Substitutions in a minibinder against a putative RNA methyltransferase

The target is putative ribosomal RNA large subunit methyltransferase H from Methanomicrobiales.

Target sequence: MRFRIVAVGKIKEPYLKDGIAEYAKRLSGSAVLEITEVADEPLPNRDREAEAARILDREGERILGAIQPGETVVLLDVGGSMWSSEELAGIIRENALAGRSRIAFVIGGTLGAAPAVRARADYRWSLSRATFPHQIVRLLVAEQVYRAVRIIRGEAYHR

Starting binder sequence: GYYDEEDQELFGRFLRQAYRHYREEENEYYRNRDEGDEERRRQFREARRFFRRLFRQYGLPPL

Backbone model:
Amino acid sequence: MRFRIVAVGKIKEPYLKDGIAEYAKRLSGSAVLEITEVADEPLPNRDREAEAARILDREGERILGAIQPGETVVLLDVGGSMWSSEELAGIIRENALAGRSRIAFVIGGTLGAAPAVRARADYRWSLSRATFPHQIVRLLVAEQVYRAVRIIRGEAYHR
Amino acid sequence: GYYDEEDQELFGRFLRQAYRHYREEENEYYRNRDEGDEERRRQFREARRFFRRLFRQYGLPPL
């Protein structure tokens, strides 16, 4: 299995970089976890819908350009389905069994993700109904992928 | 292949660092303001609820 996190913006906090790298390291030997960052856009000083839509479209184009051919796309979206760790493990396992061994987890910017990104997504996943720092979402996704892989391996080992 | 107590402790350490960082951001916001605006107050409340939910959901020691 090859997992990618495709995210808008750079992580600035060392502890977040360290946490994500630690989960990638602990996954090694079972799966690959890679991070792809695409450029964010500056937020407008005033709350203007037209400017927000243009920001979303530009960030969306970068996201779509970063998605590799044949990847299953899981969009992190507050409006998506709230999965348990077992449900995420099930989704990963089912895609692997179907020969879809590459999964990209997409994390939009501060304004969320463009409609075109939602249209491309094969799944929409919600960690929380709250909106807040997207950099923390990357750590949570890395940990949840690691946890899901441990569930899958534990199931195979004990069966 | 099991998600064990060491995995749990590691996750808890990263989440506590994230929570602390978020609380410092909230404290900084209010240092020069009595109340702040309604939207910012709501955002801080939602973030605290989110961290509490995560700690409960994953059985981590309380904040």

All structures and binding effects here are model predictions, so experiments might show something different.

1. Binder F51, in helix 2, rests against target I136. Should the F51Y mutant bind worse than the starting design? Prediction: No, it should bind better, and it becomes the running best. Y51 only grazes I136, but binder L15 now meets that residue, and binder H21 hydrogen-bonds to target E13. The benefit may come from these adjustments in helix 1.

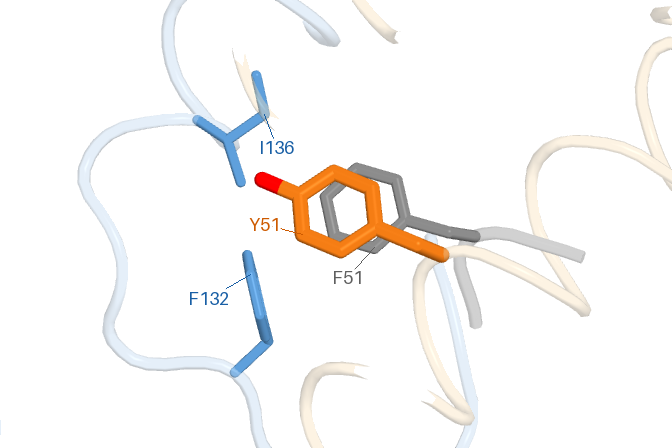
F51Y near target F132 and I136, with the old side chain gray, the new one orange and target residues blue. Each close-up shows one of several predicted models, with close polar atoms joined by dashes; a bond that most other predictions lack is treated as absent in the text.

2. Binder Q43, in helix 2, has no lasting contact with the target. What is the likely effect of Q43Y? Prediction: Likely no real change in binding, so Q43 stays. The tyrosine just brushes target P133, probably burying too little surface to matter.

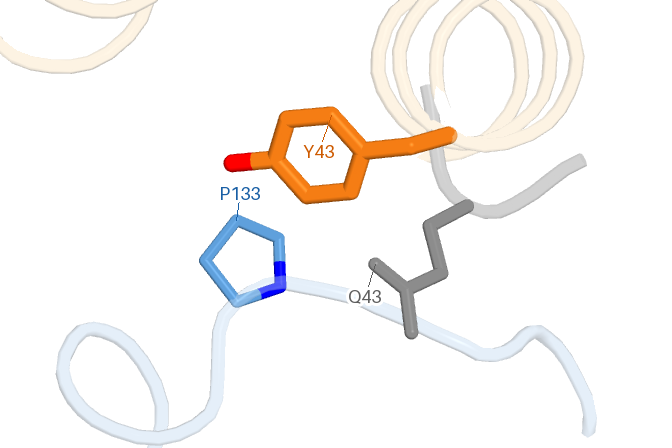
Q43Y beside target P133.

3. Binder E25, in helix 1, lies near the similarly charged target E13. Is E25F likely to make the binder stickier? Prediction: No, likely less sticky, and E25 is retained. F25 finds no steady partner, while binder L15 loses target I136 and binder Y58 stops packing against target Q144. These losses may outweigh any relief from charge repulsion.

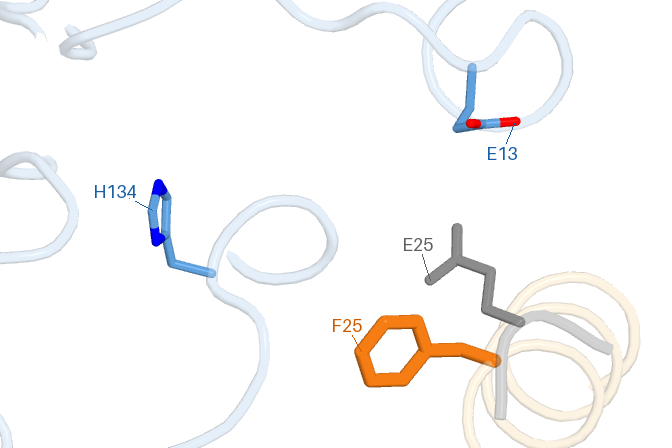
E25F with target E13 and H134.

4. In binder helix 1, A18 touches target Y15, while R23 has no regular partner. Could A18L/R23L weaken the interaction? Prediction: Yes, it likely weakens it greatly, and the pair is dropped. L18 reaches target Y15, L16, I136 and L139, L23 stays unengaged, and binder H21 loses its hydrogen bond to target E13. Crowding at position 18 is plausible, though neither substitution is tested alone.

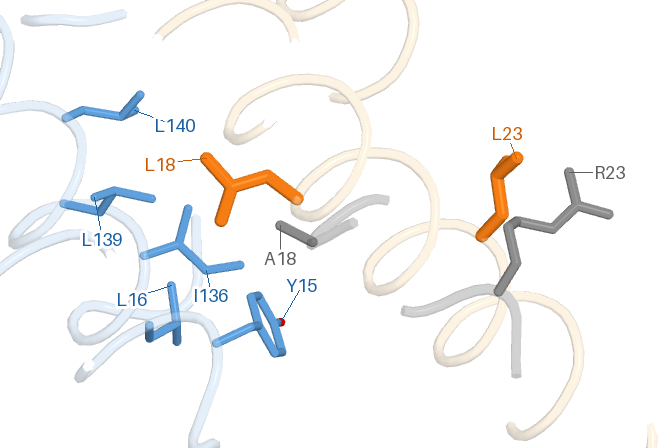
A18L/R23L with target Y15, L16, I136 and L139.

5. Binder Y3, in the opening loop, hydrogen-bonds to target E143 and R147 and nestles among target Y146, R147, R150 and Y157. Should Y3F bind worse than the running best? Prediction: Yes, it should bind worse, so Y3 stays. F3 keeps only its packing against R147. The missing hydroxyl probably both supplies the hydrogen bonds and holds the ring in place.

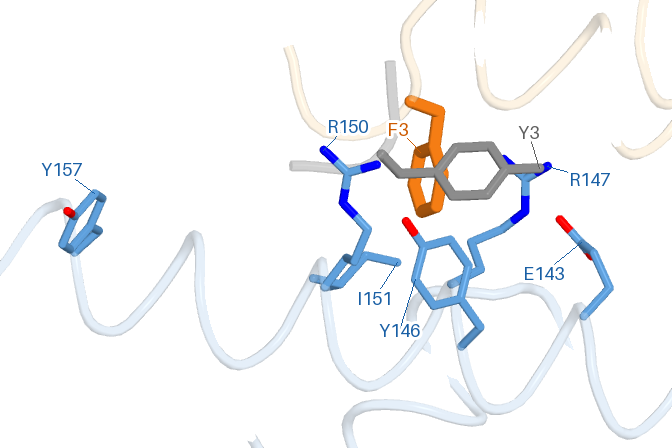
Y3F among target E143, Y146, R147, R150 and Y157.

6. Binder H21, in helix 1, hydrogen-bonds to target E13 and leans on both it and target Y15. What is the likely effect of H21K? Prediction: Binding likely stays much the same, and H21 is kept. Lysine holds on to Y15 but gives up E13, suggesting that this hydrogen bond is dispensable.

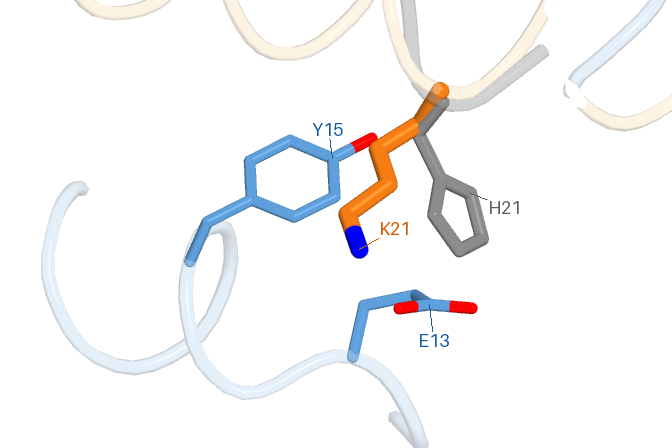
H21K beside target E13 and Y15.

7. Binder Y58, in helix 2, lies against target Q144 and R147 and hydrogen-bonds to the former. Is Y58L likely to make the binder stickier? Prediction: No, likely less sticky, leaving the running best unchanged. Leucine loses Q144 and scarcely reaches R147. It seems too short for this polar patch and has no hydroxyl to offer.

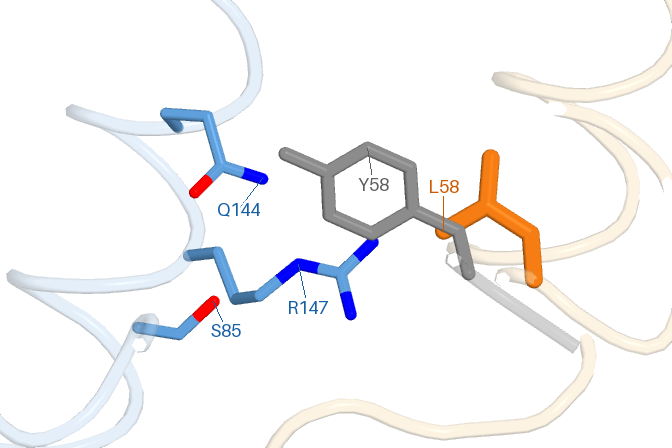
Y58L with target S85, Q144 and R147.

8. Binder G1, at the tip of the opening loop, grazes target R150, and binder R53, in helix 2, skims target S128 and A130. Could G1S/R53D weaken the interaction? Prediction: Unlikely; it should strengthen it, and both substitutions join the running best. S1 settles against target I151, binder Y2 gains target R153, and D53 has no steady contact in this model. A better-seated loop or the charge reversal could be responsible, but their effects cannot be separated.

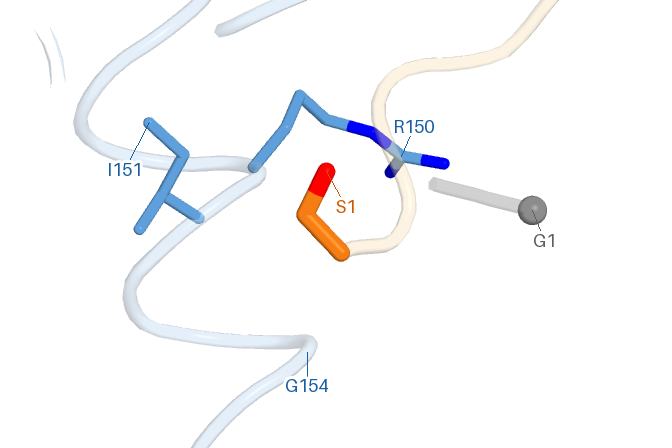
G1S near target R150, I151 and G154, with the old binder laid onto the new pose.

9. Binder A47, in helix 2, sits against target F132. Should the A47P mutant bind worse than the running best? Prediction: Yes, weaker binding is expected, so A47 remains. P47 touches target P133 instead, and binder F50 loses target A130, although contacts form elsewhere. Proline lacks the backbone hydrogen that a helix uses for bonding, so it may distort this stretch.

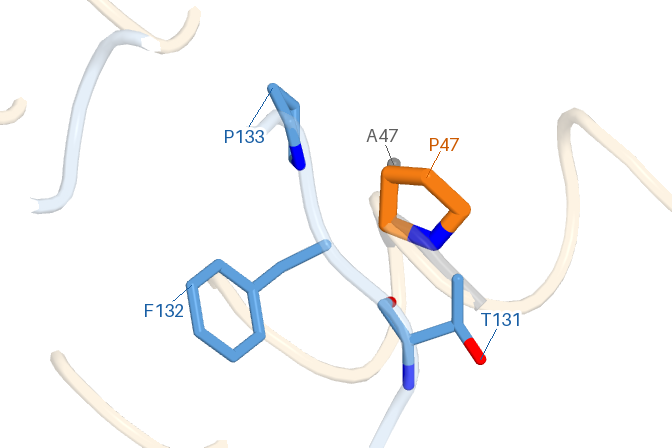
A47P beside target T131, F132 and P133.

10. Binder Y3 still hydrogen-bonds to target E143 and R147, its ring against target Y146, R147 and R150. What is the likely effect of Y3I? Prediction: Likely a loss in binding, and the mutant is set aside. I3 touches only R147, and neighboring binder Y2 loses its packing against target R150, R153 and Y157. As with phenylalanine, hydrophobic bulk apparently cannot replace tyrosine's polar anchoring.

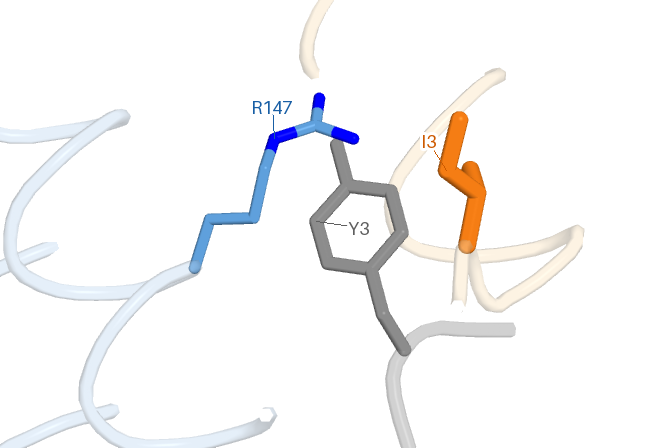
Y3I beside target R147, with the old binder superimposed on the new pose.

11. Binder D7, in helix 1, forms a salt bridge with target R26 and both touches and hydrogen-bonds to target Y146. Is D7F likely to make the binder stickier? Prediction: No, likely far less sticky, so D7 stays. F7 meets target Y23, R26 and Y146, but the binder shifts and its Y2 loses a backbone hydrogen bond to target R150. The aspartate's polar bonds probably help position the whole binder.

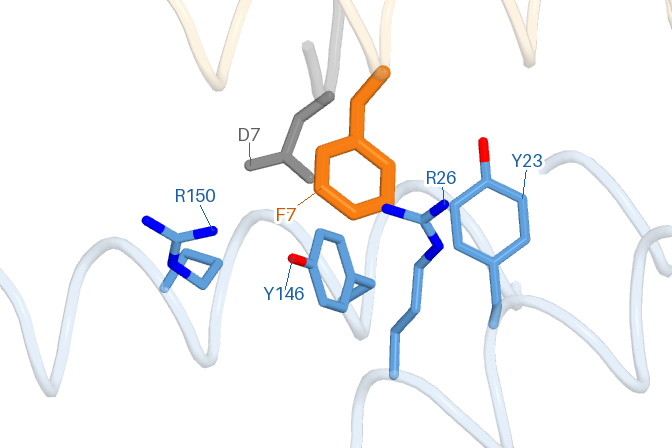
D7F among target Y23, R26, Y146 and R150.

12. Binder L54, in helix 2, contacts target L140. Could L54I weaken the interaction? Prediction: Unlikely; it should strengthen it, and I54 is carried forward. Isoleucine keeps L140 and adds target L127, while binder L15 gains target I136 and L140. Branching closer to the backbone appears to suit this hydrophobic surface.

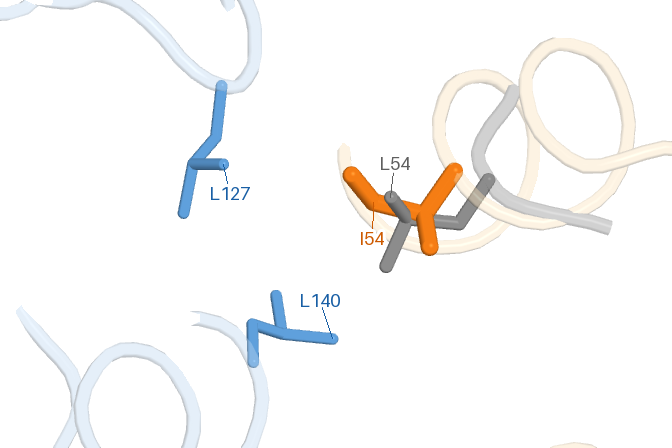
L54I with target L127 and L140.

13. Binder S1, in the opening loop, rests on target I151. Should S1T bind worse than the running best? Prediction: No, it should bind about the same, and S1 is retained. Threonine only lightly touches target R150, I151 and G154, which suggests that close packing at this terminus matters little.

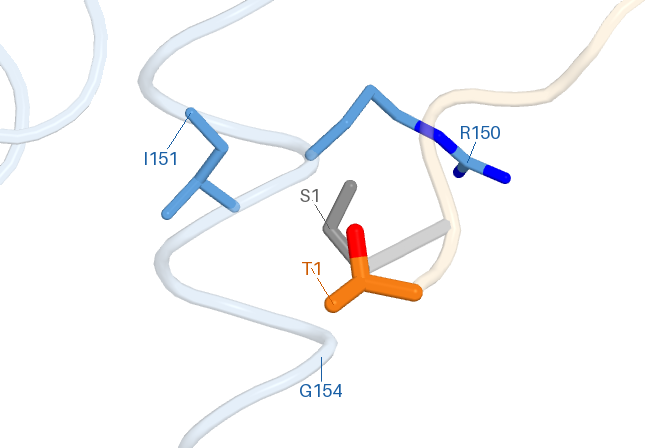
S1T near target R150, I151 and G154.

14. In binder helix 1, F11 presses against target L140 and E143, and A18 against target Y15 and I136. What is the likely effect of F11D/A18F? Prediction: Likely a large loss in binding, and neither substitution is kept. The binder cannot be placed reliably, so its new contacts are unknown. An acid beside L140 and E143 could be costly, as could a large ring in alanine's space, but either or both may be responsible.

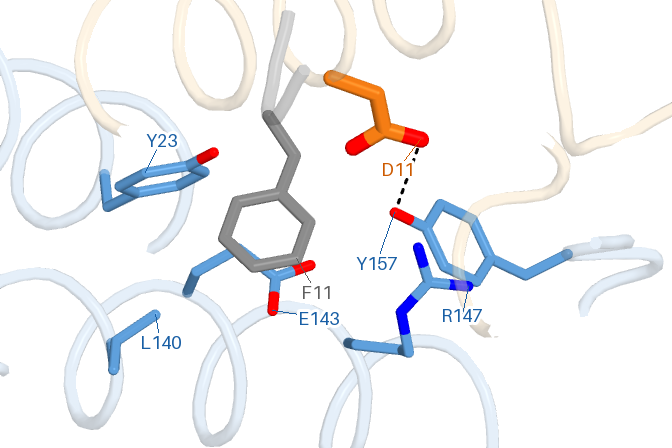
F11D with target Y23, L140, E143 and R147.

15. Binder L63 ends the closing loop and makes no consistent target contact. Is L63N likely to make the binder stickier? Prediction: No, binding is likely unchanged, so L63 stays. Asparagine is equally unengaged, and although some contacts shift elsewhere, this position probably lies outside the interface.

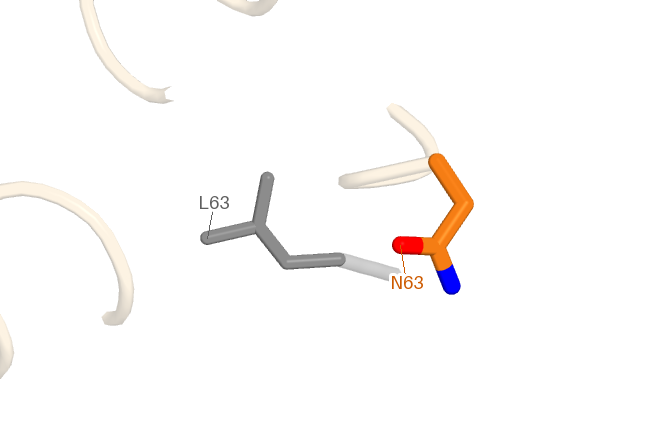
L63N, with the old binder laid onto the new pose and no target residue near enough to draw.

16. Binder Y58, in helix 2, now packs only against target Q144, without the earlier hydrogen bond. Could Y58L weaken the interaction in this setting? Prediction: Yes, it likely weakens it severely, and Y58 is kept. Leucine hardly reaches target Q144 or R147. Binder L15 also loses target L140, binder Y51 loses target F132, and binder D53 loses a hydrogen bond it has acquired to target S128. Since leucine fares worse whether or not tyrosine bonds to Q144, the ring's reach probably matters in itself.

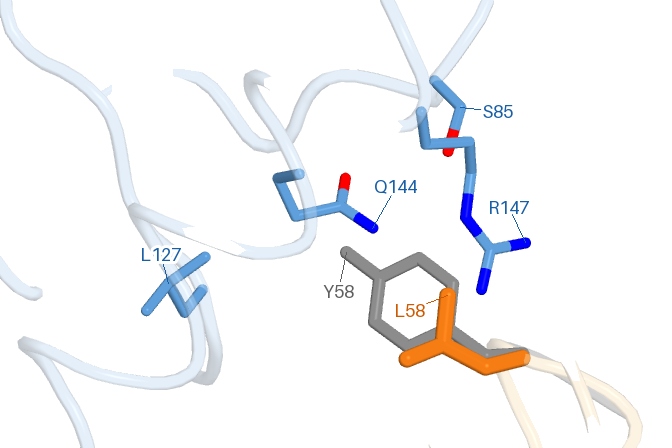
Y58L with target S85, L127, Q144 and R147.

17. Binder F14, in helix 1, covers target G19, E22, Y23 and L139. Should F14L bind worse than the running best? Prediction: Yes, it should bind worse, so F14 remains. Leucine loses E22 while keeping the rest, and binder A47 and Y51 part from target F132. The broad ring may fill the space over G19 better and so steady both helices.

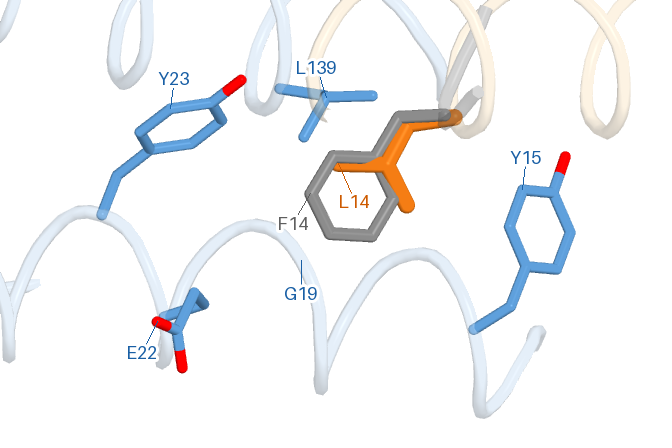
F14L among target G19, E22, Y23 and L139.

The overall best is mutant 12, which carries G1S/F51Y/R53D/L54I. It is predicted to bind far better than the starting design, with a confidently modelled interface.

Final binder sequence: SYYDEEDQELFGRFLRQAYRHYREEENEYYRNRDEGDEERRRQFREARRFYRDIFRQYGLPPL

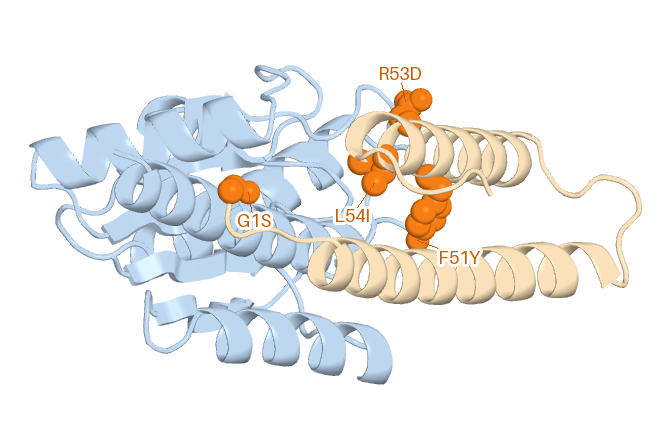
The final complex, with the target pale blue, the binder pale orange and side chains that differ from the start as orange spheres.

Against this target, the predictions favor a hydrophobic center flanked by polar anchors. The anchors are binder Y3, whose hydroxyl reaches target E143 and R147, and binder D7, whose acid meets target R26 and Y146. In the center, binder F11, L15, F50 and I54 gather around target L140, although the first three are never tested individually. Isoleucine is favored over leucine at binder position 54, tyrosine over phenylalanine at 51, and aromatic rings over leucine at 14 and 58. Binder S1 and D53 are supported as a pair.

The predictions argue against stripping the polar groups from binder positions 3 and 7, or placing proline at 47 or phenylalanine at 25. Bulk at 18 and charge at 11 also look risky, though that evidence comes only from double mutants. The single substitutions tried at binder positions 1, 21, 43 and 63 make little predicted difference.